# Side-chain replacements in a nanobody modelled against an HPt domain

The nanobody covered a mostly helical surface of an HPt domain-containing protein from Rhodobacterales. This surface combined a nonpolar patch rich in leucine, an exposed methionine, and several histidines and acidic side chains. All structures and outcomes described here were computed, not measured.

Target sequence: MEVPMLDRRQIERLRSDLGHAELKKIANLFAAEARETLATLSTERDPDHRDMHLHGLCGSARTLGLSSLAAACQRGESAAELGRRVEQSLAAFAALTRVR

Starting nanobody: QVQLVESGGGSVQPGGSLRLSCVVSGYTFSINAMGWFRQVPGKGLEWVSGIGTRDGRTYYADSVKGRFTISQDNAKNTVYLQMNSLKPEDTAMYYCAAGWSLGRNPNRYDYWGKGTQVTVSS

In silico complex, binder last:
């Protein structure tokens, strides 16, 4: 069974609880930190430090409702594959949360 | 406003122990990671330990593994650093930090305490 790209109920709860401006700020923070994590993973050899970075990305993705990205992190997909999923997930998130 | 207040620093002889505390007030949704950093005057910040506040997973710098233990008490909004088998090279100002996700890079952490001094000397 394929996990949806976004957990829409979680994202709507976040929008309701935080408001649009704060949610956008958190999404930008996530984007910057996810990209740094992926860059770090490409060179990190210590298994504990790798686990720290992957687990952090997985947790923050899940918290923001990026369900397919969180699942991919849990599966241990490569940094390249995770990079593509981060960009796809952020684009979908932005489209879903855009104010009209 | 998030505020972090460290306590528990002091002077001990080599081989001694100290327990640092970091009390968090004004918690916000964007805090999912807590860490301890330390700094010797004239040097950069060194990452010491980190904890994921939602899952409780802990991580340590190689220089402190087996000697230091990070833990949390969510009911008290407090993170601890138990420091055992202290060495003179552990002498530093210790800072508690909070941010969105765990990492060794200090720039990941948006909120910082003012620090507590730990001095290990004969």
């Amino acid at each position: 069974m394929e996990v949806p790209m976004l957990d829409r109920r979680q994202i709507e709860r976040l929008r309701s609880d935080l408001g649009h401006a704060e949610l956008k700020k958190i999404a930008n923070l996530f984007a910057a930190e996810a990209r740094e994590t992926l860059a770090t993973l490409s060179t990190e050899r210590d298994p504990d430090h790798r686990d720290m970075h992957l687990h952090g990305l997985c947790g923050s993705a899940r918290t923001l409702g990026l369900s397919s990205l969180a699942a991919a992190c849990q599966r241990g997909e490569s940094a390249a594959e995770l990079g593509r999923r981060v960009e796809q997930s952020l684009a979908a998130f932005a489209a879903l949360t855009r104010v009209r | 406003q998030v505020q972090l207040v460290e306590s528990g620093g002091g002077s001990v002889q080599p081989g001694g122990s100290l327990r640092l505390s970091c009390v968090v007030s004004g918690y916000t949704f964007s805090i999912n990671a807590m860490g301890w950093f330390r700094q010797v005057p004239g040097k950069g910040l060194e990452w010491v330990s980190g904890i994921g506040t939602r899952d409780g997973r802990t991580y340590y710098a190689d220089s402190v593994k087996g000697r230091f233990t990070i833990s949390q008490d969510n009911a008290k909004n407090t993170v601890y650093l138990q420091m055992n088998s202290l060495k003179p090279e552990d002498t530093a100002m210790y800072y508690c930090a909070a941010g969105w996700s765990l990492g060794r890079n200090p720039n990941r952490y948006d909120y910082w305490g003012k620090g507590t001094q730990v001095t290990v000397s004969s």

Numbering is sequential along each chain and follows no antibody scheme. Replacements were all in the binder, and each round was compared with the parent sequence, the best design up to that point.

## Round 1: Y to V at position 59

Y59, in CDR2, hydrogen-bonded to target D51 and lay against D51 and M52. Grafting V onto the starting sequence here greatly loosened its predicted grip, and the replacement was discarded. No reliable binding pose emerged. Valine probably lacked the reach and flat surface to cover these residues.

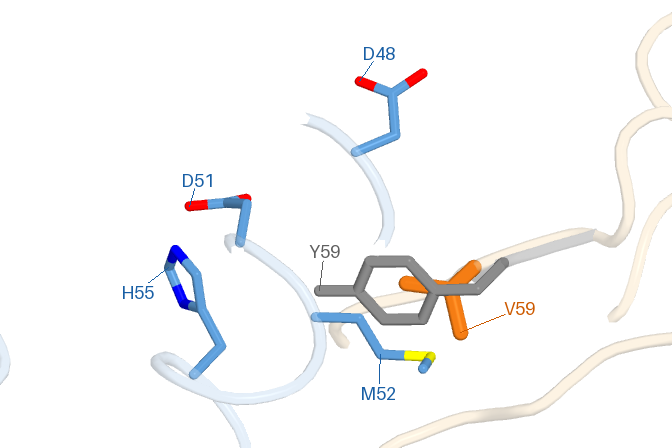
Y to V at position 59 near target D51 and M52, with the old side chain gray, the new one orange and target residues blue. These views use one predicted model apiece and draw its polar contacts as dashes; the text counts only contacts that most of the models share.

## Round 2: S to D at position 101

S101, in CDR3, formed side-chain and backbone hydrogen bonds with target E33. As a result of its replacement by D, predicted affinity fell sharply, and the parent sequence was kept. The complex could not be modelled with confidence. Aspartate would have brought extra bulk and a negative charge beside E33, and either may have been unfavorable.

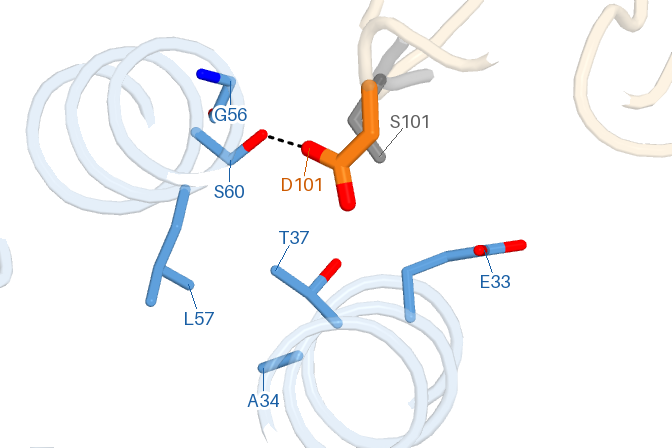
S to D at position 101, with target E33, G56 and S60.

## Round 3: Y to P at position 59

P replaced the tyrosine that rested on target D51 and M52. The variant showed a large loss of predicted affinity and was dropped. Its placement on the target was uncertain. Proline offered no aromatic face and may also have distorted the backbone.

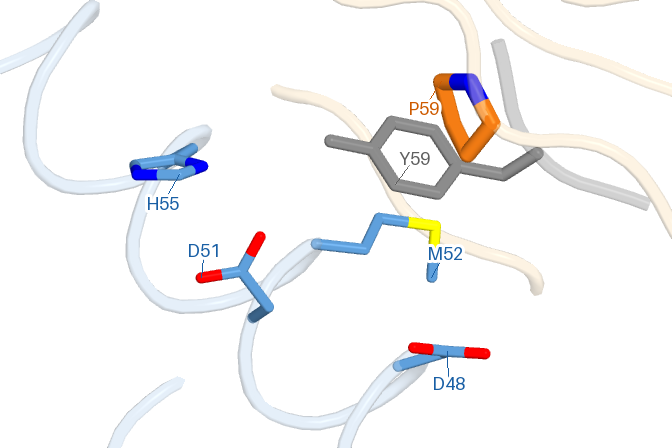
Y to P at position 59, with target D51, M52 and H55.

## Round 4: Y to L at position 59

The same tyrosine, with its hydrogen bond to target D51, was exchanged for L. On this prediction, the replacement would make binding much weaker, so Y stayed. Again no dependable pose was found, suggesting that a sizeable nonpolar side chain was not enough.

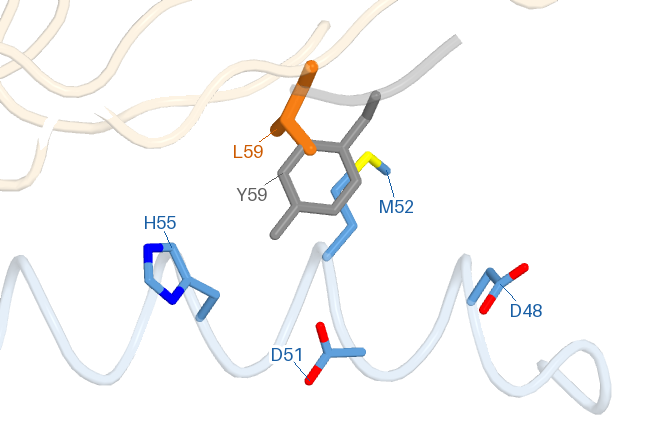
Y to L at position 59, with target D48, D51 and M52.

## Round 5: Y to F at position 59 and S to G at position 101

These replacements removed the hydroxyls that bonded to target D51 and E33, respectively. The model suggested that the pair left affinity higher than before, and the variant became the parent sequence.

F59 lay against target D51, M52 and H55, while G101 only grazed E33 and S60. New hydrogen bonds joined binder N32 to target S60 and binder W100 to target E33, although binder D62 came near the like charge of target D48. Glycine may have let the loop settle differently, but neither replacement could be credited alone. Both hydroxyls appeared dispensable.

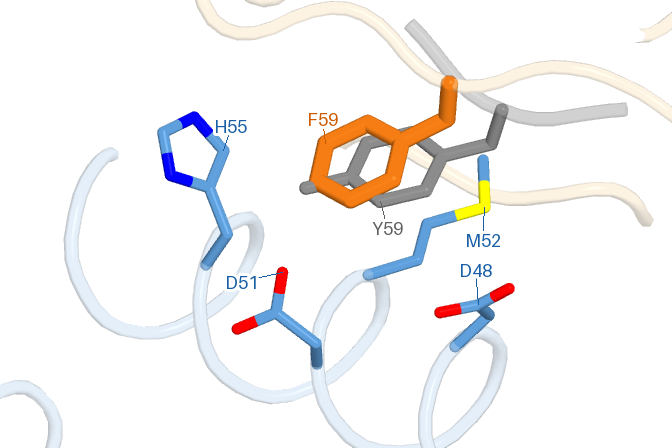
Y to F at position 59, with target D51, M52 and H55.

## Round 6: F to V at position 59

V replaced the ring that now contacted target D51, M52 and H55. For the binder in complex with the target, this was predicted to be a strongly affinity-reducing change, and F was retained. The model found no convincing pose, consistent with a need for an aromatic ring in this background too.

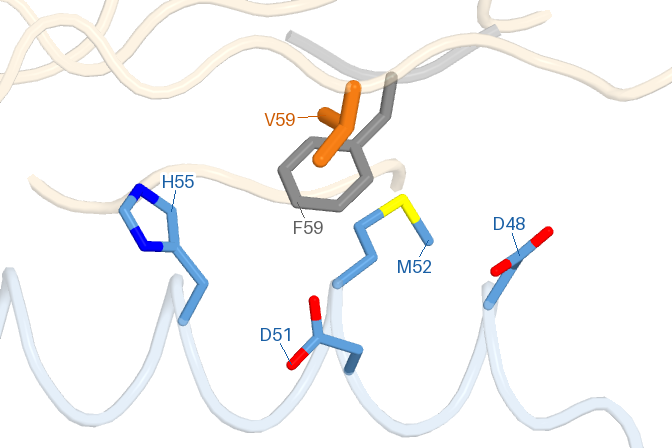
F to V at position 59, with target D51, M52 and H55.

## Round 7: S to N at position 30, G to N at position 101 and L to W at position 102

S30, in CDR1, touched target I26. In CDR3, G101 brushed target E33 and S60, and L102 rested on M52. Grafting all three replacements onto the parent sequence severely weakened its modelled grip, and none was kept. The pose was unresolved. Every side chain had grown, so crowding was plausible, though it could not be assigned to one site.

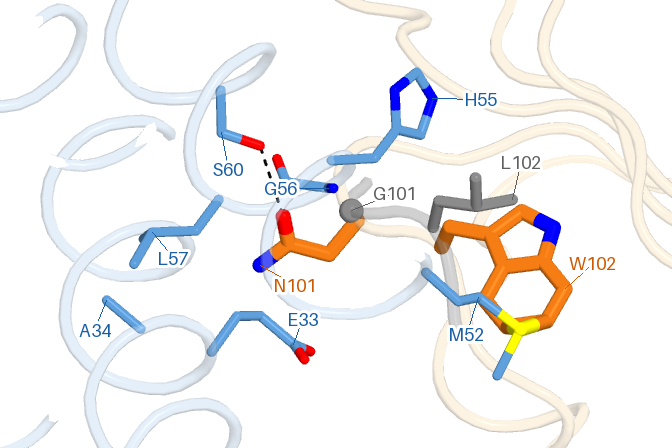
L to W at position 102 and G to N at position 101, with target E33, M52, G56 and S60.

## Round 8: F to L at position 59 and L to P at position 102

Both original side chains contacted target M52, and F59 also reached D51 and H55. With L and P in their places, predicted affinity decreased steeply, and the pair was discarded. No trustworthy pose was obtained. Leucine at position 59 had already fared poorly alone, so the effect of proline remained unknown.

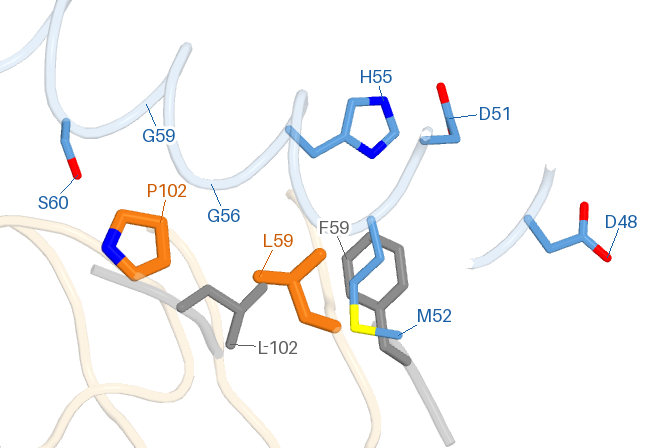
F to L at position 59 and L to P at position 102, with target D51, M52 and H55.

## Round 9: F to V at position 29

F29, in CDR1, sat in the patch formed by target L14, L18, I26 and T63. The V variant gave a loss of predicted affinity and was not adopted. V29 reached only L18, probably leaving much of the patch uncovered. Elsewhere, binder F59 lost contact with target H55, binder N105 lost its hydrogen bond to target E36, and binder D62 moved away from target D48.

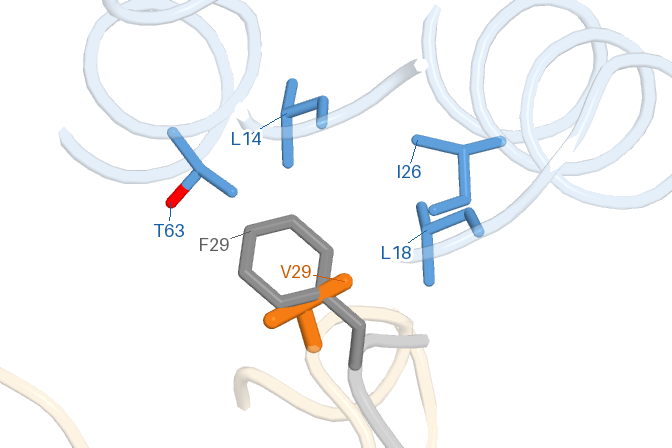
F to V at position 29, with target L14, L18, I26 and T63.

## Round 10: F to Q at position 29

Q was introduced where the phenyl ring met target L14, L18, I26 and T63. On this prediction, binding would be far weaker, and the parent sequence stood. The variant had no well-defined pose. A polar amide probably suited this largely nonpolar patch even less than the undersized valine.

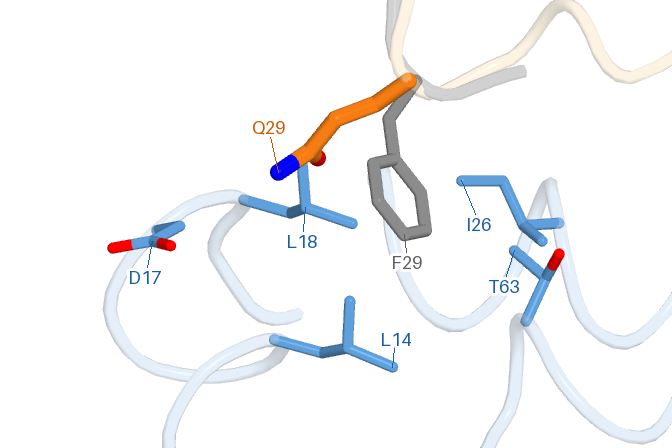
F to Q at position 29, laid onto the earlier design's pose, with target L14, L18, I26 and T63.

## Round 11: R to Y at position 54, F to Y at position 59 and L to I at position 102

R54, in CDR2, made only marginal contact with target T63. F59 lay on target D51, M52 and H55, and L102 on M52. The model placed affinity higher after these replacements, and all three entered the parent sequence.

Y54 lay along target H55, G56 and G59, while binder Y59 and I102 both contacted M52. Binder D55 lost a hydrogen bond to target H55, and binder D62 was no longer close to target D48. New packing or reduced repulsion might have helped, but the individual contributions were not separated.

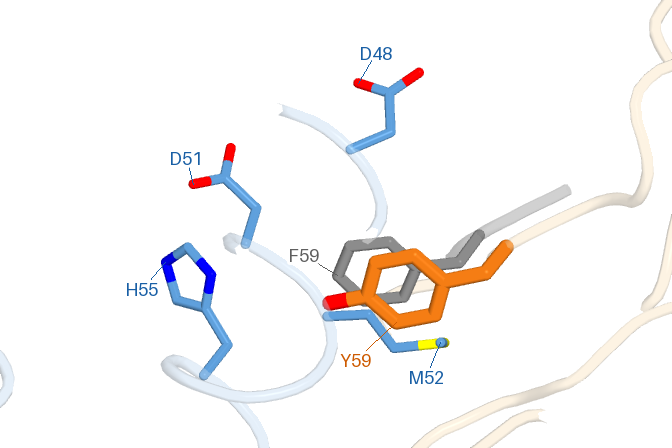
F to Y at position 59, with target D51, M52 and H55.

## Round 12: F to M at position 29, G to L at position 103 and R to I at position 104

F29 filled the nonpolar patch, and G103 skimmed target M52 and H53. R104, also in CDR3, formed a salt bridge with target E44, hydrogen-bonded to H49, and lay against H49 and M52. In the modelled complex, the combination was strongly affinity-reducing, and it was set aside.

M29 retained only target L14 and L18, L103 grazed E36, T37 and H53, and I104 kept only M52. Binder R108 gained contact with target A32. Reduced coverage of the patch and loss of the polar bonds of R104 were both plausible causes.

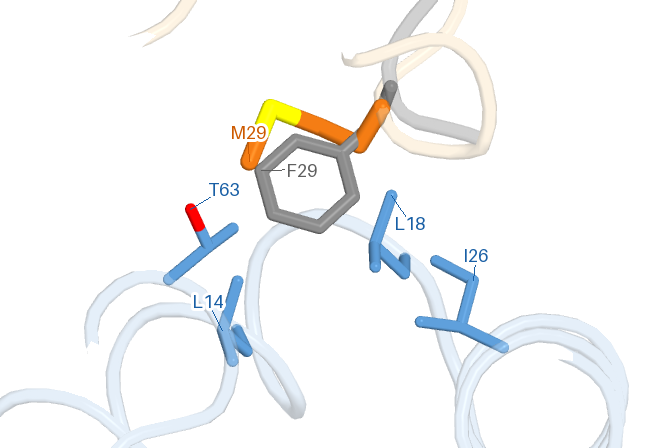
F to M at position 29, with target L14, L18, I26 and T63.

## Round 13: Y to I at position 54 and R to S at position 108

Y54 contacted target H55, G56 and G59. R108, in CDR3, lay against target E33 and E36 and formed a salt bridge with E36. Grafting this pair onto the parent sequence greatly loosened its predicted hold, and the variant was dropped. No reliable pose remained. Serine could not supply the salt bridge, although this round alone could not distinguish the two replacements.

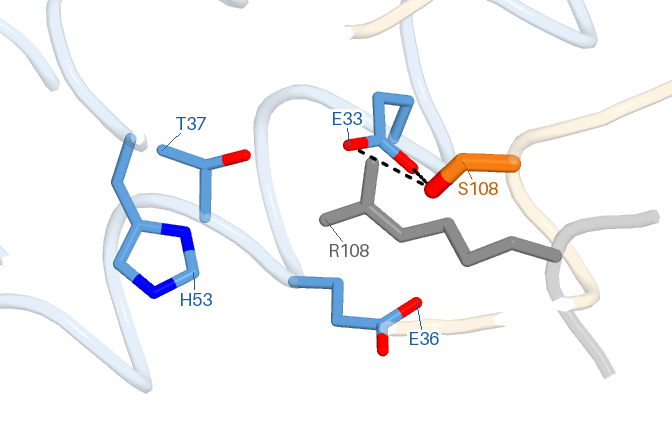
R to S at position 108, with target E33, E36, T37 and H53.

## Round 14: Y to I at position 54

This time only the tyrosine lying along target H55, G56 and G59 was replaced. As a result, predicted affinity increased, and I54 was carried forward. It made no persistent contact with the target, and binder W100 lost contact with target T63, so the contacts did not explain the gain. The comparison did implicate R to S at position 108 in the preceding loss.

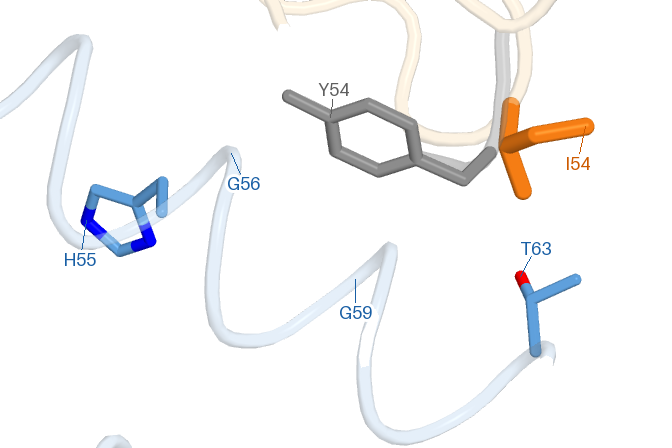
Y to I at position 54, with target H55, G56, G59 and T63.

## Round 15: S to I at position 30

I replaced the serine that touched target I26. The variant showed a large predicted loss of affinity, and S was kept. The binder could not be placed confidently. Despite the nonpolar neighbor, there may have been little room here, which would also fit the result with asparagine in round 7.

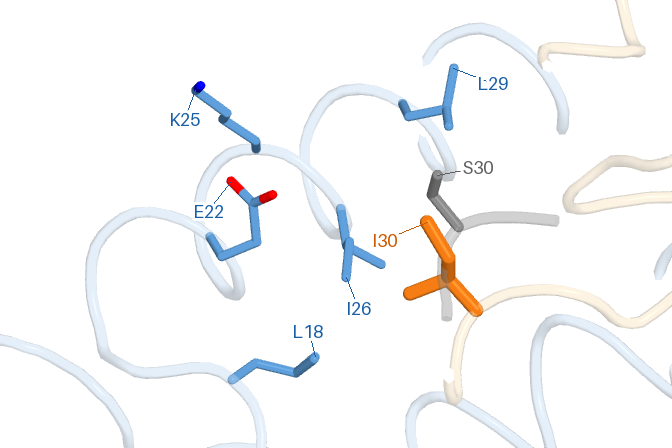
S to I at position 30, with target L18, E22, K25, I26 and L29.

## Round 16: G to S at position 103

G103 had only slight contact with target M52 and H53. On this prediction, its replacement by S would make binding stronger, and the variant became the parent sequence. S103 hydrogen-bonded to target E36, while binder R108 lost its packing against target E33. The gain probably came from a small hydroxyl side chain reaching the carboxylate, a bond unavailable to the leucine side chain tried earlier.

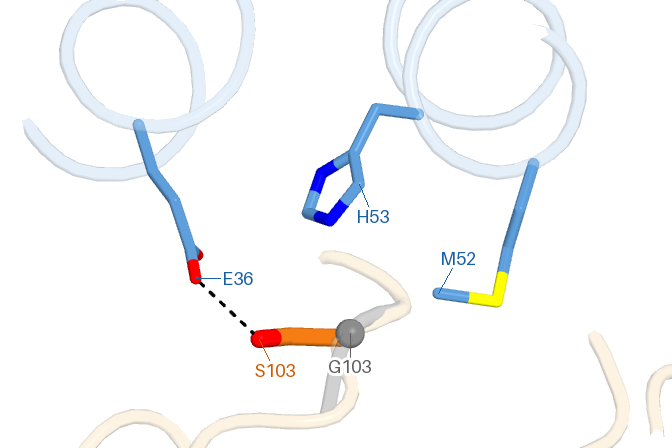
G to S at position 103, with target E36, M52 and H53.

## Round 17: N to Y at position 105

N105, in CDR3, by now only brushed target E36. The model suggested that Y left affinity far lower than before, and the replacement was discarded. No credible pose was produced. The slight original contact did not account for so large an effect, though the ring may have crowded the interface or reshaped the loop.

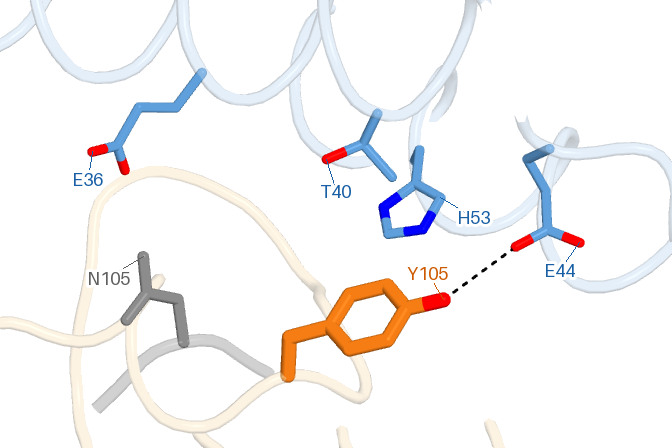
N to Y at position 105, with target E36, T40, E44 and H53.

## The best design and the preferences of the target

The best design came from round 16. It was predicted to bind far better than the starting nanobody, with a confidently modelled interface. Its net replacements were R to I at position 54, S to G at position 101, L to I at position 102 and G to S at position 103.

Final nanobody: QVQLVESGGGSVQPGGSLRLSCVVSGYTFSINAMGWFRQVPGKGLEWVSGIGTIDGRTYYADSVKGRFTISQDNAKNTVYLQMNSLKPEDTAMYYCAAGWGISRNPNRYDYWGKGTQVTVSS

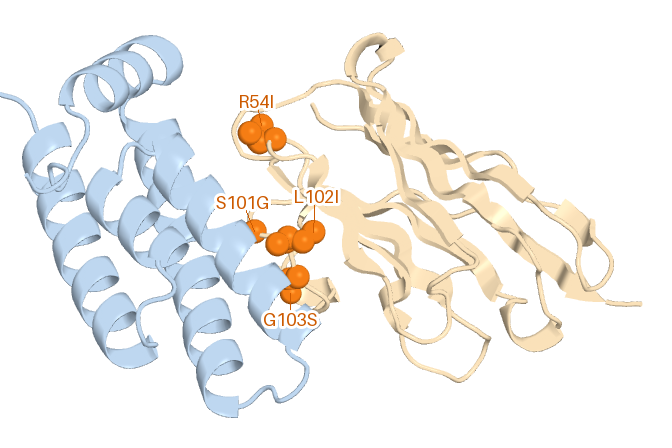
The whole final complex, with the target pale blue, the binder pale orange and side chains that differ from the start as orange spheres.

The predictions favored aromatic side chains at two binder sites: F29 over target L14, L18, I26 and T63, and Y or F at position 59 against target M52. Binder W47 and I102 also contacted M52. W100, which was never varied, covered target I26, L29, F30, S60 and L64 and hydrogen-bonded to E33.

Toward the acidic residues, the predictions favored positive charges and hydrogen-bond donors, particularly binder R108 and S103 at target E36. Binder R104 paired with target E44 and H49 but was never replaced alone, and the salt bridge from binder K65 to target D48 went untested. Small side chains were favored at positions 30 and 101, and I was preferred to Y at position 54 despite making no lasting contact.

The predictions argued against nonaromatic residues at position 59, smaller or polar ones at 29, added bulk at 30 and 105, an acid at 101 facing target E33, and loss of the arginine at 108.